# Editing a nanobody against an ArsR-family regulator

Our target is an ArsR-family transcriptional regulator from Alphaproteobacteria, possibly a single domain of it: METKDAADMLAALSYEARLMIFRYLVRMGPEGACAGDIAKDCEITASTLSHHLNQMRNAGLIERTRQSRSLIYVANFNSMNALIDFLSDECCNGQPELCR

Our starting binder is a nanobody of 124 residues: ELQLVESGGGLVQAGGSLTVSCAASGRFFSVYDLGWSRQAPGKERELVAGISYRGRTAYADSVKGRFTISRDNAKNTLYLQMNSLKPEDTAMYYCAANSGFYTFETFLGYVNYWGQGTQVTVSG

Modelled complex:
């Protein structure tokens, strides 16, 4: 993972509503959720949600897929895990037992 | 978002070797699980090789020991080296990207981006 990409992901997550949306989609797992369910369950207006979803997609945090007649949003699990790996890489000068 | 373009397909004699490549444009190539699938006429598309974002590889039994998948994240490129080619390897070969590599058997159900394919034909 490039430092620039990690920084863009962190910037996108640094807003409370986007962090809530991301954690919601992580809980939904590979099945994801449609925008209507996200708006309802995260208590966000449809117009505001559309803006956040676009920002999160552009930052590589979520994917959008078509299922039947609906657009489904799914957390990008590899992005989440790669960001965690990036932040913890070479932890404690190569002594991982000290970071546990 | 990724756009995937395959190249390097062609006609090769049985027992020969060929490398196909997949060039990606867009961001975040390094966080996708990647795969090569193939589809012969009248057959279902099958995954032949996968490589995770961490670099772990897996292969279909029909190509183990003959095919090698690799990735170069600096060049945003996926490779498939095909050795000891057989006429039954004749197919359209497709590059695929997946945002979560759940298992080799489920990879094709979660593909986010597909390439347009490159034809490999093995004669003789």
């Amino acid at each position: 993972m490039e430092t620039k990409d990690a920084a863009d992901m962190l910037a996108a997550l640094s807003y409370e509503a986007r962090l809530m949306i991301f954690r919601y989609l992580v809980r939904m797992g590979p099945e994801g959720a449609c925008a209507g369910d996200i708006a309802k369950d995260c208590e966000i207006t449809a117009s505001t949600l559309s803006h956040h979803l676009n920002q999160m997609r552009n930052a590589g945090l979520i994917e959008r897929t078509r299922q039947s007649r609906s657009l489904i949003y799914v957390a990008n699990f590899n992005s989440m895990n790669a960001l965690i790996d990036f932040l913890s890489d070479e932890c404690c000068n190569g002594q991982p037992e000290l970071c546990r | 978002e990724l756009q995937l373009v395959e190249s390097g397909g062609g006609l090769v004699q049985a027992g020969g070797s060929l490398t196909v490549s997949c060039a990606a444009s867009g961001r975040f190539f390094s966080v996708y699980d990647l795969g090569w699938s193939r589809q012969a006429p009248g057959k279902e598309r099958e995954l032949v090789a996968g490589i995770s974002y961490r670099g772990r590889t897996a292969y279909a039994d029909s190509v183990k020991g003959r095919f090698t998948i690799s990735r170069d994240n600096a060049k945003n490129t996926l490779y498939l080296q095909m050795n000891s080619l057989k006429p039954e390897d004749t197919a359209m070969y497709y590059c695929a990207a997946n945002s979560g590599f759940y298992t080799f058997e489920t990879f094709l159900g979660y593909v986010n981006y597909w390439g347009q394919g490159t034809q490999v034909t093995v004669s003789g």

The site spans helices, strands and loops. The binder's CDR1 loop sets Phe28 against target Met9 and its neighbours, while binder Arg27 pairs with target Asp5 and Asp8. In CDR2, Arg54 pairs with target Asp85. CDR1 and CDR3 both reach target Glu63, and all three loops meet at target Asn78.

Numbering runs sequentially along each chain, without an antibody scheme, and every edit is to the binder. The structures and binding effects are all computed estimates that would take experiments to confirm.

## 1. Phe28 to Asn, Arg54 to His, Ser99 to Thr, Tyr113 to Glu

With these four edits, predicted affinity is far lower than at the start. The complex cannot be modelled reliably, so we have only the old contacts to reason from. The edits remove an aromatic ring from target Met9, probably weaken the pairing with target Asp85, and put an acid where Tyr113 hydrogen-bonds to target Glu63. Any could contribute. The starting design remains the current lead.

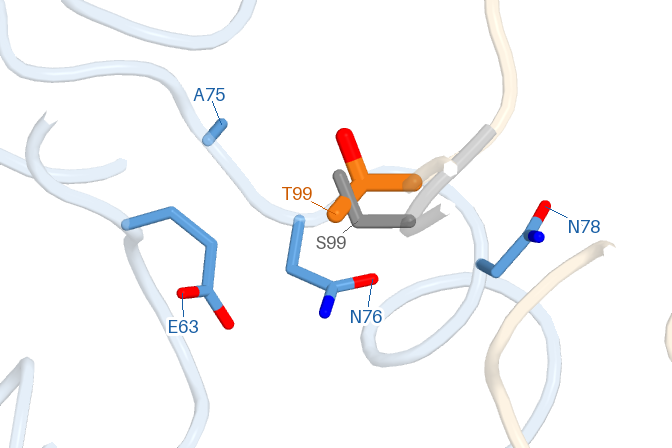
Ser99 to Thr, with the old side chain gray, the new one orange, and target Glu63, Ala75, Asn76 and Asn78 blue. Only one of the repeated predictions is pictured each time, with dashes for its possible hydrogen bonds; a bond that most other predictions lack is treated as absent in the text.

## 2. Phe28 to Tyr, Tyr102 to Met

This pair comes out about level in the prediction and is not kept. Tyr28 covers the same patch as phenylalanine, target Asp5, Met9, Ala59 and Gly60, and adds a hydrogen bond to the Ala59 backbone. Binder Val31 loses touch with target Ala82, and neither residue at CDR3 position 102 engages the target consistently.

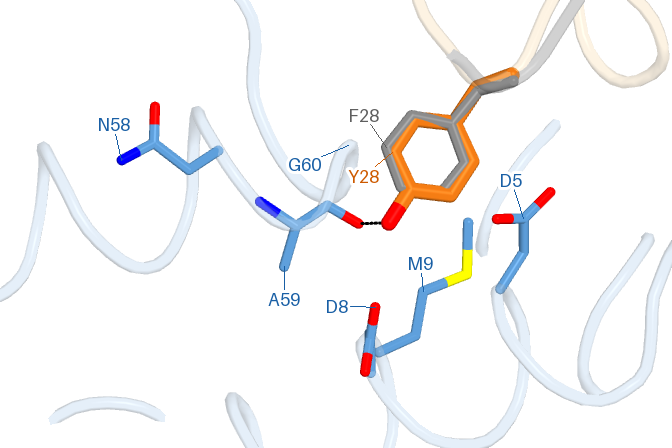
Phe28 to Tyr, beside target Asp5, Met9, Ala59 and Gly60.

## 3. Val31 to Leu

Leucine at this CDR1 position is predicted to improve binding, and it enters the current lead. Like valine, it hydrogen-bonds through its backbone to target Asn78 and rests against target Ser79. Both it and binder Tyr53 now lack contact with target Ala82, so the contacts do not explain the gain.

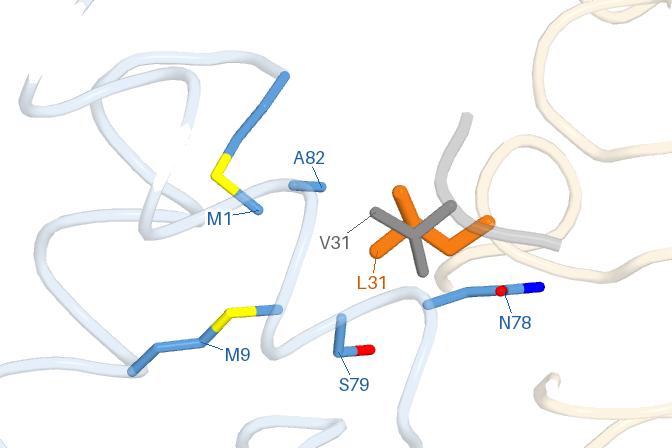
Val31 to Leu, with target Met1, Met9, Asn78, Ser79 and Ala82.

## 4. Phe101 to Trp, Gly109 to Asp

Predicted affinity is higher with these CDR3 edits, and we carry both forward. Phe101 lies against target Gly29, Pro30 and Phe77. Tryptophan keeps those partners, reaches target Val26 and hydrogen-bonds to the backbone of target Ala75. Binder Leu31 also picks up target Met1.

Tryptophan offers a broader ring and an NH donor, a plausible match for a nonpolar patch with an available backbone carbonyl. Position 109 has no lasting contact before or after, though we cannot exclude a contribution from it.

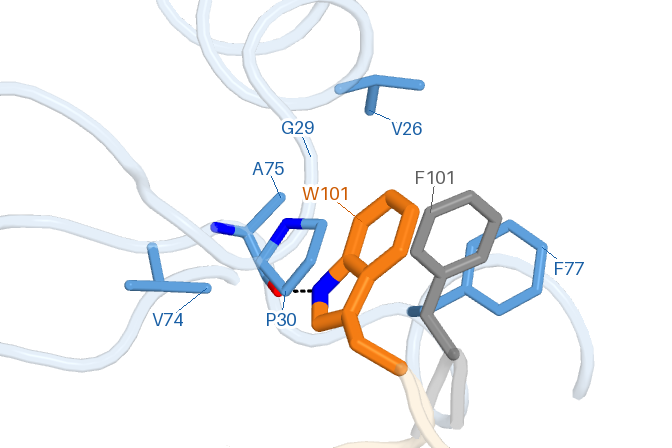
Phe101 to Trp, among target Val26, Gly29, Pro30, Ala75 and Phe77.

## 5. Asp33 to His

This CDR1 edit comes out far behind the current lead in the prediction. Aspartate hydrogen-bonds to target Asn78. Histidine does too, and also leans against it, so no lost contact accounts for the drop. Perhaps the ring is too bulky, or the negative charge matters.

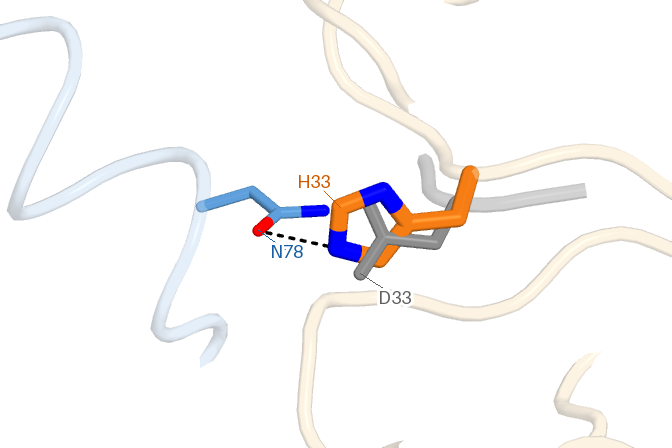
Asp33 to His, next to target Asn78.

## 6. Asp33 to His, Tyr53 to Thr

Combining that histidine with threonine in CDR2 is expected to reduce affinity sharply relative to the current lead. Both original residues touch target Asn78, and the edited binder has no dependable placement. Since histidine alone already predicts a large loss, we learn little about threonine.

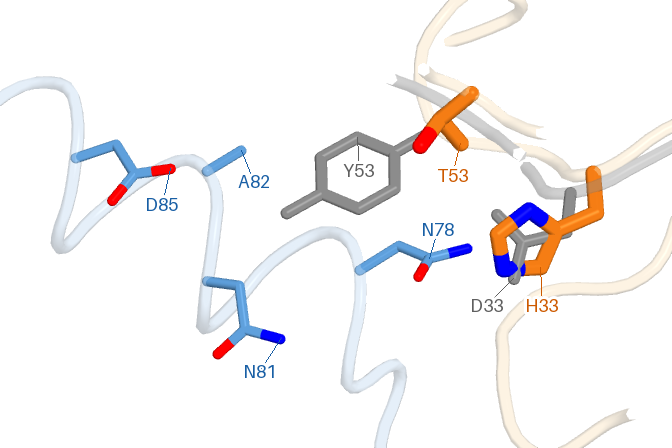
Tyr53 to Thr and Asp33 to His, with target Asn78, Asn81, Ala82 and Asp85.

## 7. Asp33 to Leu

With leucine here, predicted affinity is much lower, and Asp33 stays. Leucine is branched like aspartate, but its side chain cannot hydrogen-bond to target Asn78. That is a plausible cause, although we have no trustworthy structure to check it against.

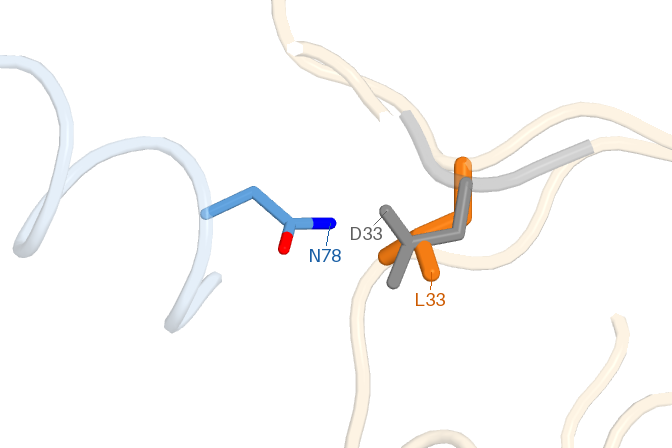
Asp33 to Leu, shown with target Asn78.

## 8. Arg54 to Lys, Thr103 to Ser, Val111 to Ala, Asn112 to Gln

These conservative edits come out ahead in the prediction, and all four join the current lead. Lys54 preserves the salt bridge to target Asp85. In CDR3, Gln112 keeps asparagine's contact with target Glu63 and, being one carbon longer, also reaches Thr65 on the same strand. Positions 103 and 111 have no persistent target partner in either form. The longer reach may explain the gain, but it is never tested alone.

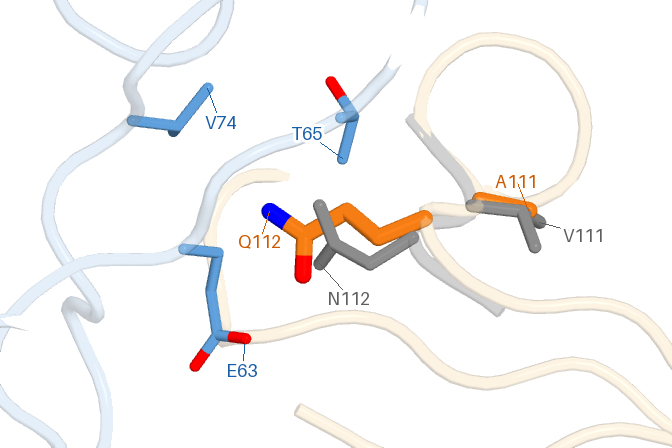
Asn112 to Gln and Val111 to Ala, with target Glu63, Thr65 and Val74.

## 9. Tyr53 to Arg

Arginine in this CDR2 position is predicted to impair binding severely. Tyrosine sits against target Asn78. Arginine retains that contact, adds target Ala82 and forms a salt bridge to target Asp85, so the contacts alone would mislead us. One possibility is that a flexible cation beside binder Lys54 is a poor substitute for tyrosine's broad ring.

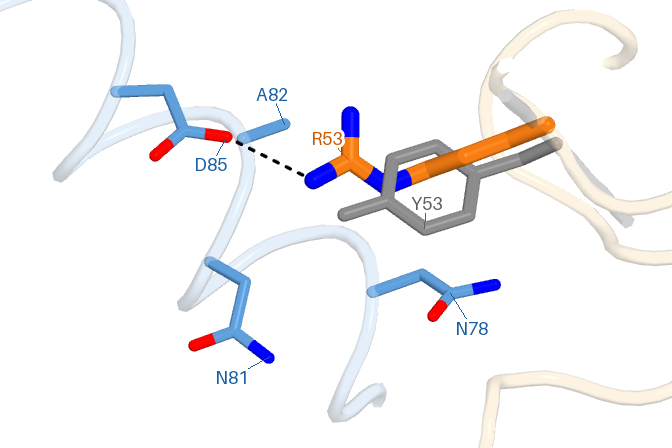
Tyr53 to Arg, near target Asn78, Asn81, Ala82 and Asp85.

## 10. Asp33 to Asn, Trp101 to Met

Predicted affinity is lower for this pair, so neither is kept. Asn33 maintains the hydrogen bond to target Asn78, and binder Ser99 gains contact with target Glu63. Met101, however, holds neither tryptophan's nonpolar contacts nor its bond to target Ala75. Vacating that patch is a likely cost, though the lost charge at position 33 may count too.

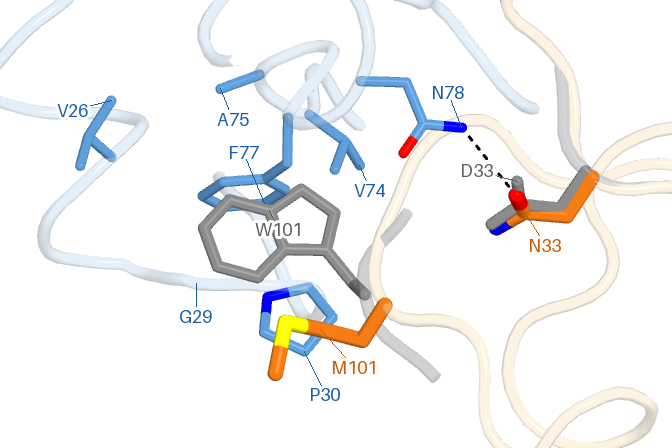
Trp101 to Met and Asp33 to Asn, with target Val26, Pro30, Ala75, Phe77 and Asn78.

## 11. Leu31 to Thr, Ser99 to Asp, Gly100 to Tyr, Gln112 to Phe

Together, these edits fall far behind in the prediction. Thr31 trades contact with target Ser79 for Asn78. Asp99 loses serine's backbone bond to target Phe77 and brings an acid against target Glu63. Tyr100 presses on target Phe77, which glycine only grazes, and Phe112 extends to target Arg64 and Val74.

Now notice the unedited Trp101: it loses target Val26, Gly29 and Pro30, while binder Tyr102 takes up Pro30. This suggests a costly rearrangement of CDR3, though we cannot assign it to one edit here.

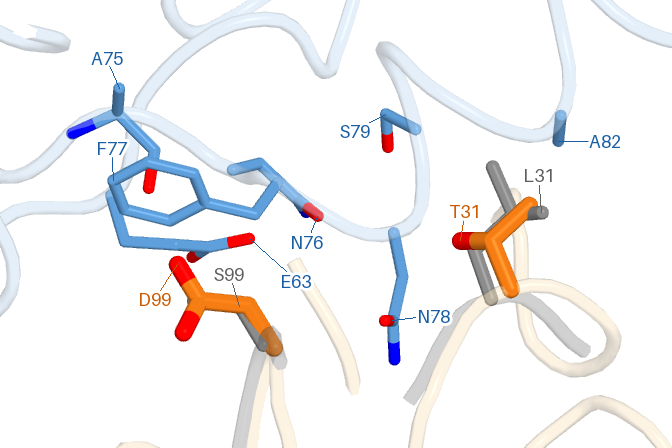
Ser99 to Asp and Leu31 to Thr, with target Glu63, Asn76, Phe77, Asn78 and Ser79.

## 12. Asp33 to Tyr

Tyrosine is expected to reduce affinity greatly. The hydrogen bond to target Asn78 gives way to a glancing touch. Taken with histidine, leucine and the milder loss in the asparagine trial, this suggests that position 33 needs a short polar side chain.

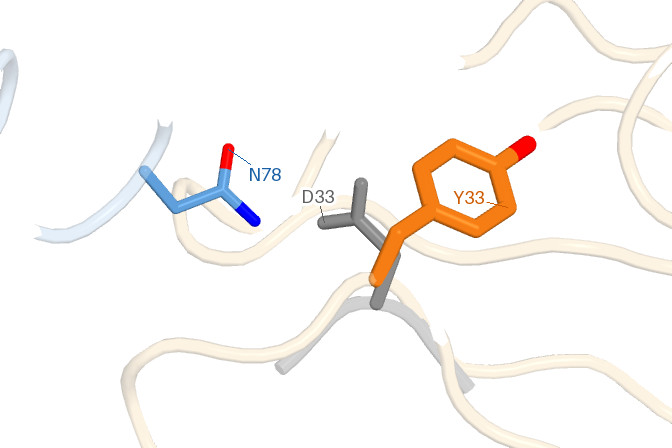
Asp33 to Tyr, beside target Asn78.

## 13. Leu31 to Ile, Trp101 to Phe

Predicted affinity is far lower with these two edits. Ile31 keeps leucine's contacts with target Asn78 and Ser79. Returning to Phe101 preserves target Gly29, Pro30 and Phe77 but gives up Val26 and the Ala75 hydrogen bond. That fits a preference for tryptophan. Still, the methionine design loses more contact and suffers less, so isoleucine's branching near the backbone may also cost something.

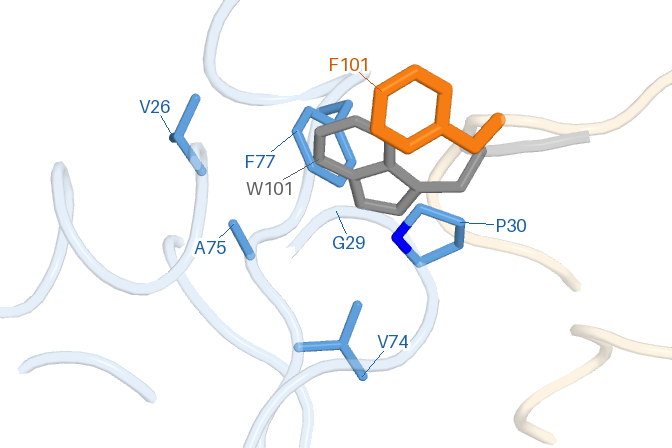
Trp101 to Phe, among target Val26, Gly29, Pro30, Ala75 and Phe77.

## 14. Ser99 to Arg, Trp101 to Val

These CDR3 edits are predicted to impair binding. Ser99 nestles against target Asn76 and pairs its backbone with those of target Phe77 and Asn78. Arginine abandons that arrangement for target Glu63 and Val74. The small Val101 retains none of tryptophan's contacts. Either loss could explain the result.

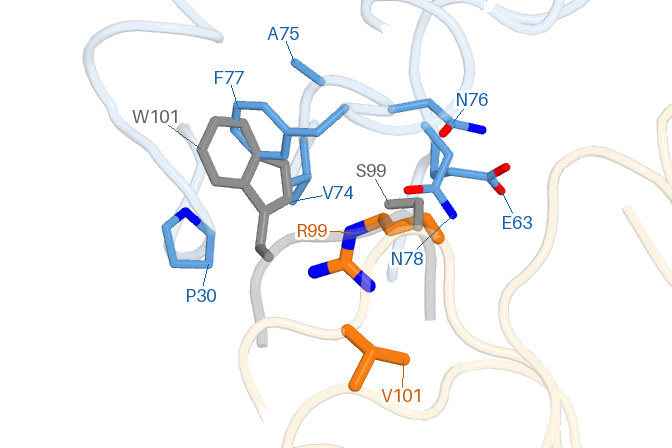
Ser99 to Arg and Trp101 to Val, with target Pro30, Glu63, Val74, Asn76, Phe77 and Asn78.

## 15. Tyr53 to His

Histidine comes out far behind the current lead in the prediction. It still lies against target Asn78 and even adds a hydrogen bond to it, leaving the drop unexplained by contacts. As with arginine, a more polar residue may fail to replace tyrosine's aromatic surface.

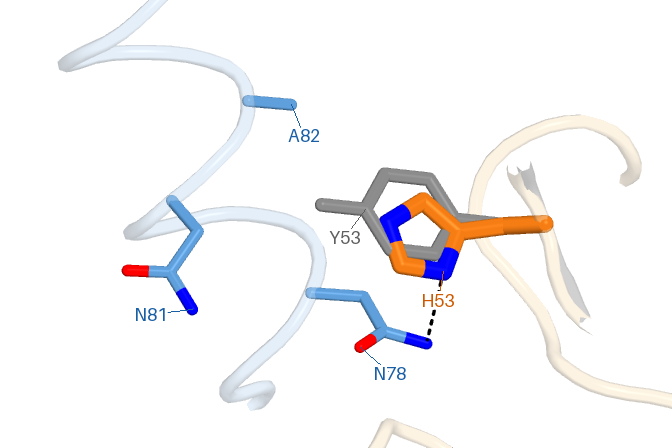
Tyr53 to His, near target Asn78, Asn81 and Ala82.

## 16. Gly100 to Arg

This single CDR3 edit is expected to reduce affinity steeply, and glycine stays. Glycine only brushes target Phe77 and Asn78, whereas arginine settles against Phe77. On one side, binder Ser99 loses its backbone bond to target Phe77 and gains one to Asn78. On the other, binder Trp101 loses target Val26 and Gly29. The Tyr100 design shows similar losses, suggesting that bulk here displaces both neighbours.

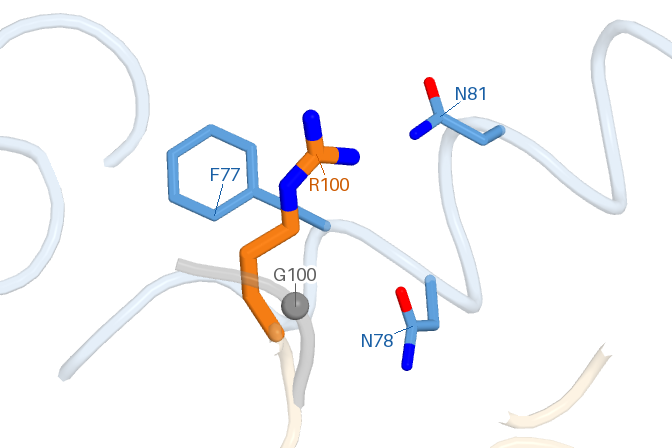
Gly100 to Arg, with target Phe77, Asn78 and Asn81.

## The final design

The best design is the one from trial 8: ELQLVESGGGLVQAGGSLTVSCAASGRFFSLYDLGWSRQAPGKERELVAGISYKGRTAYADSVKGRFTISRDNAKNTLYLQMNSLKPEDTAMYYCAANSGWYSFETFLDYAQYWGQGTQVTVSG

It carries Val31 to Leu, Arg54 to Lys, Phe101 to Trp, Thr103 to Ser, Gly109 to Asp, Val111 to Ala and Asn112 to Gln. Its predicted affinity is far higher than the starting design's, and its interface is modelled with moderate confidence.

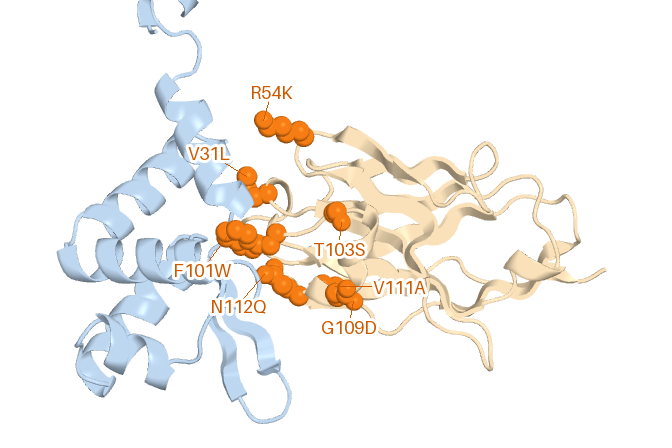
The final complex, with the target pale blue, the binder pale orange and side chains that differ from the start as orange spheres.

## What this target wants from a binder

In CDR3, the predictions favor tryptophan at 101, covering target Val26, Gly29, Pro30 and Phe77 and bonding to the Ala75 backbone. Small Ser99 and Gly100 appear to let it sit there while the loop pairs with the target backbone. Around target Asn78, the favored binder residues are a short, polar Asp33, an aromatic Tyr53 and leucine at 31.

Further out, the favored design places positive Lys54 by target Asp85, aromatic Phe28 by target Met9, and Gln112 along target Glu63 and Thr65. Binder Tyr32 and Tyr113 hydrogen-bond to target Glu63, and binder Arg27 pairs with target Asp5 and Asp8. None of these outer positions is tested alone.

The predictions argue against bulky or nonpolar residues at 33, arginine or histidine at 53, large side chains at 99 or 100, and smaller ones at 101. They also caution against trusting an added hydrogen bond or salt bridge, since several designs gain one and still fall far behind.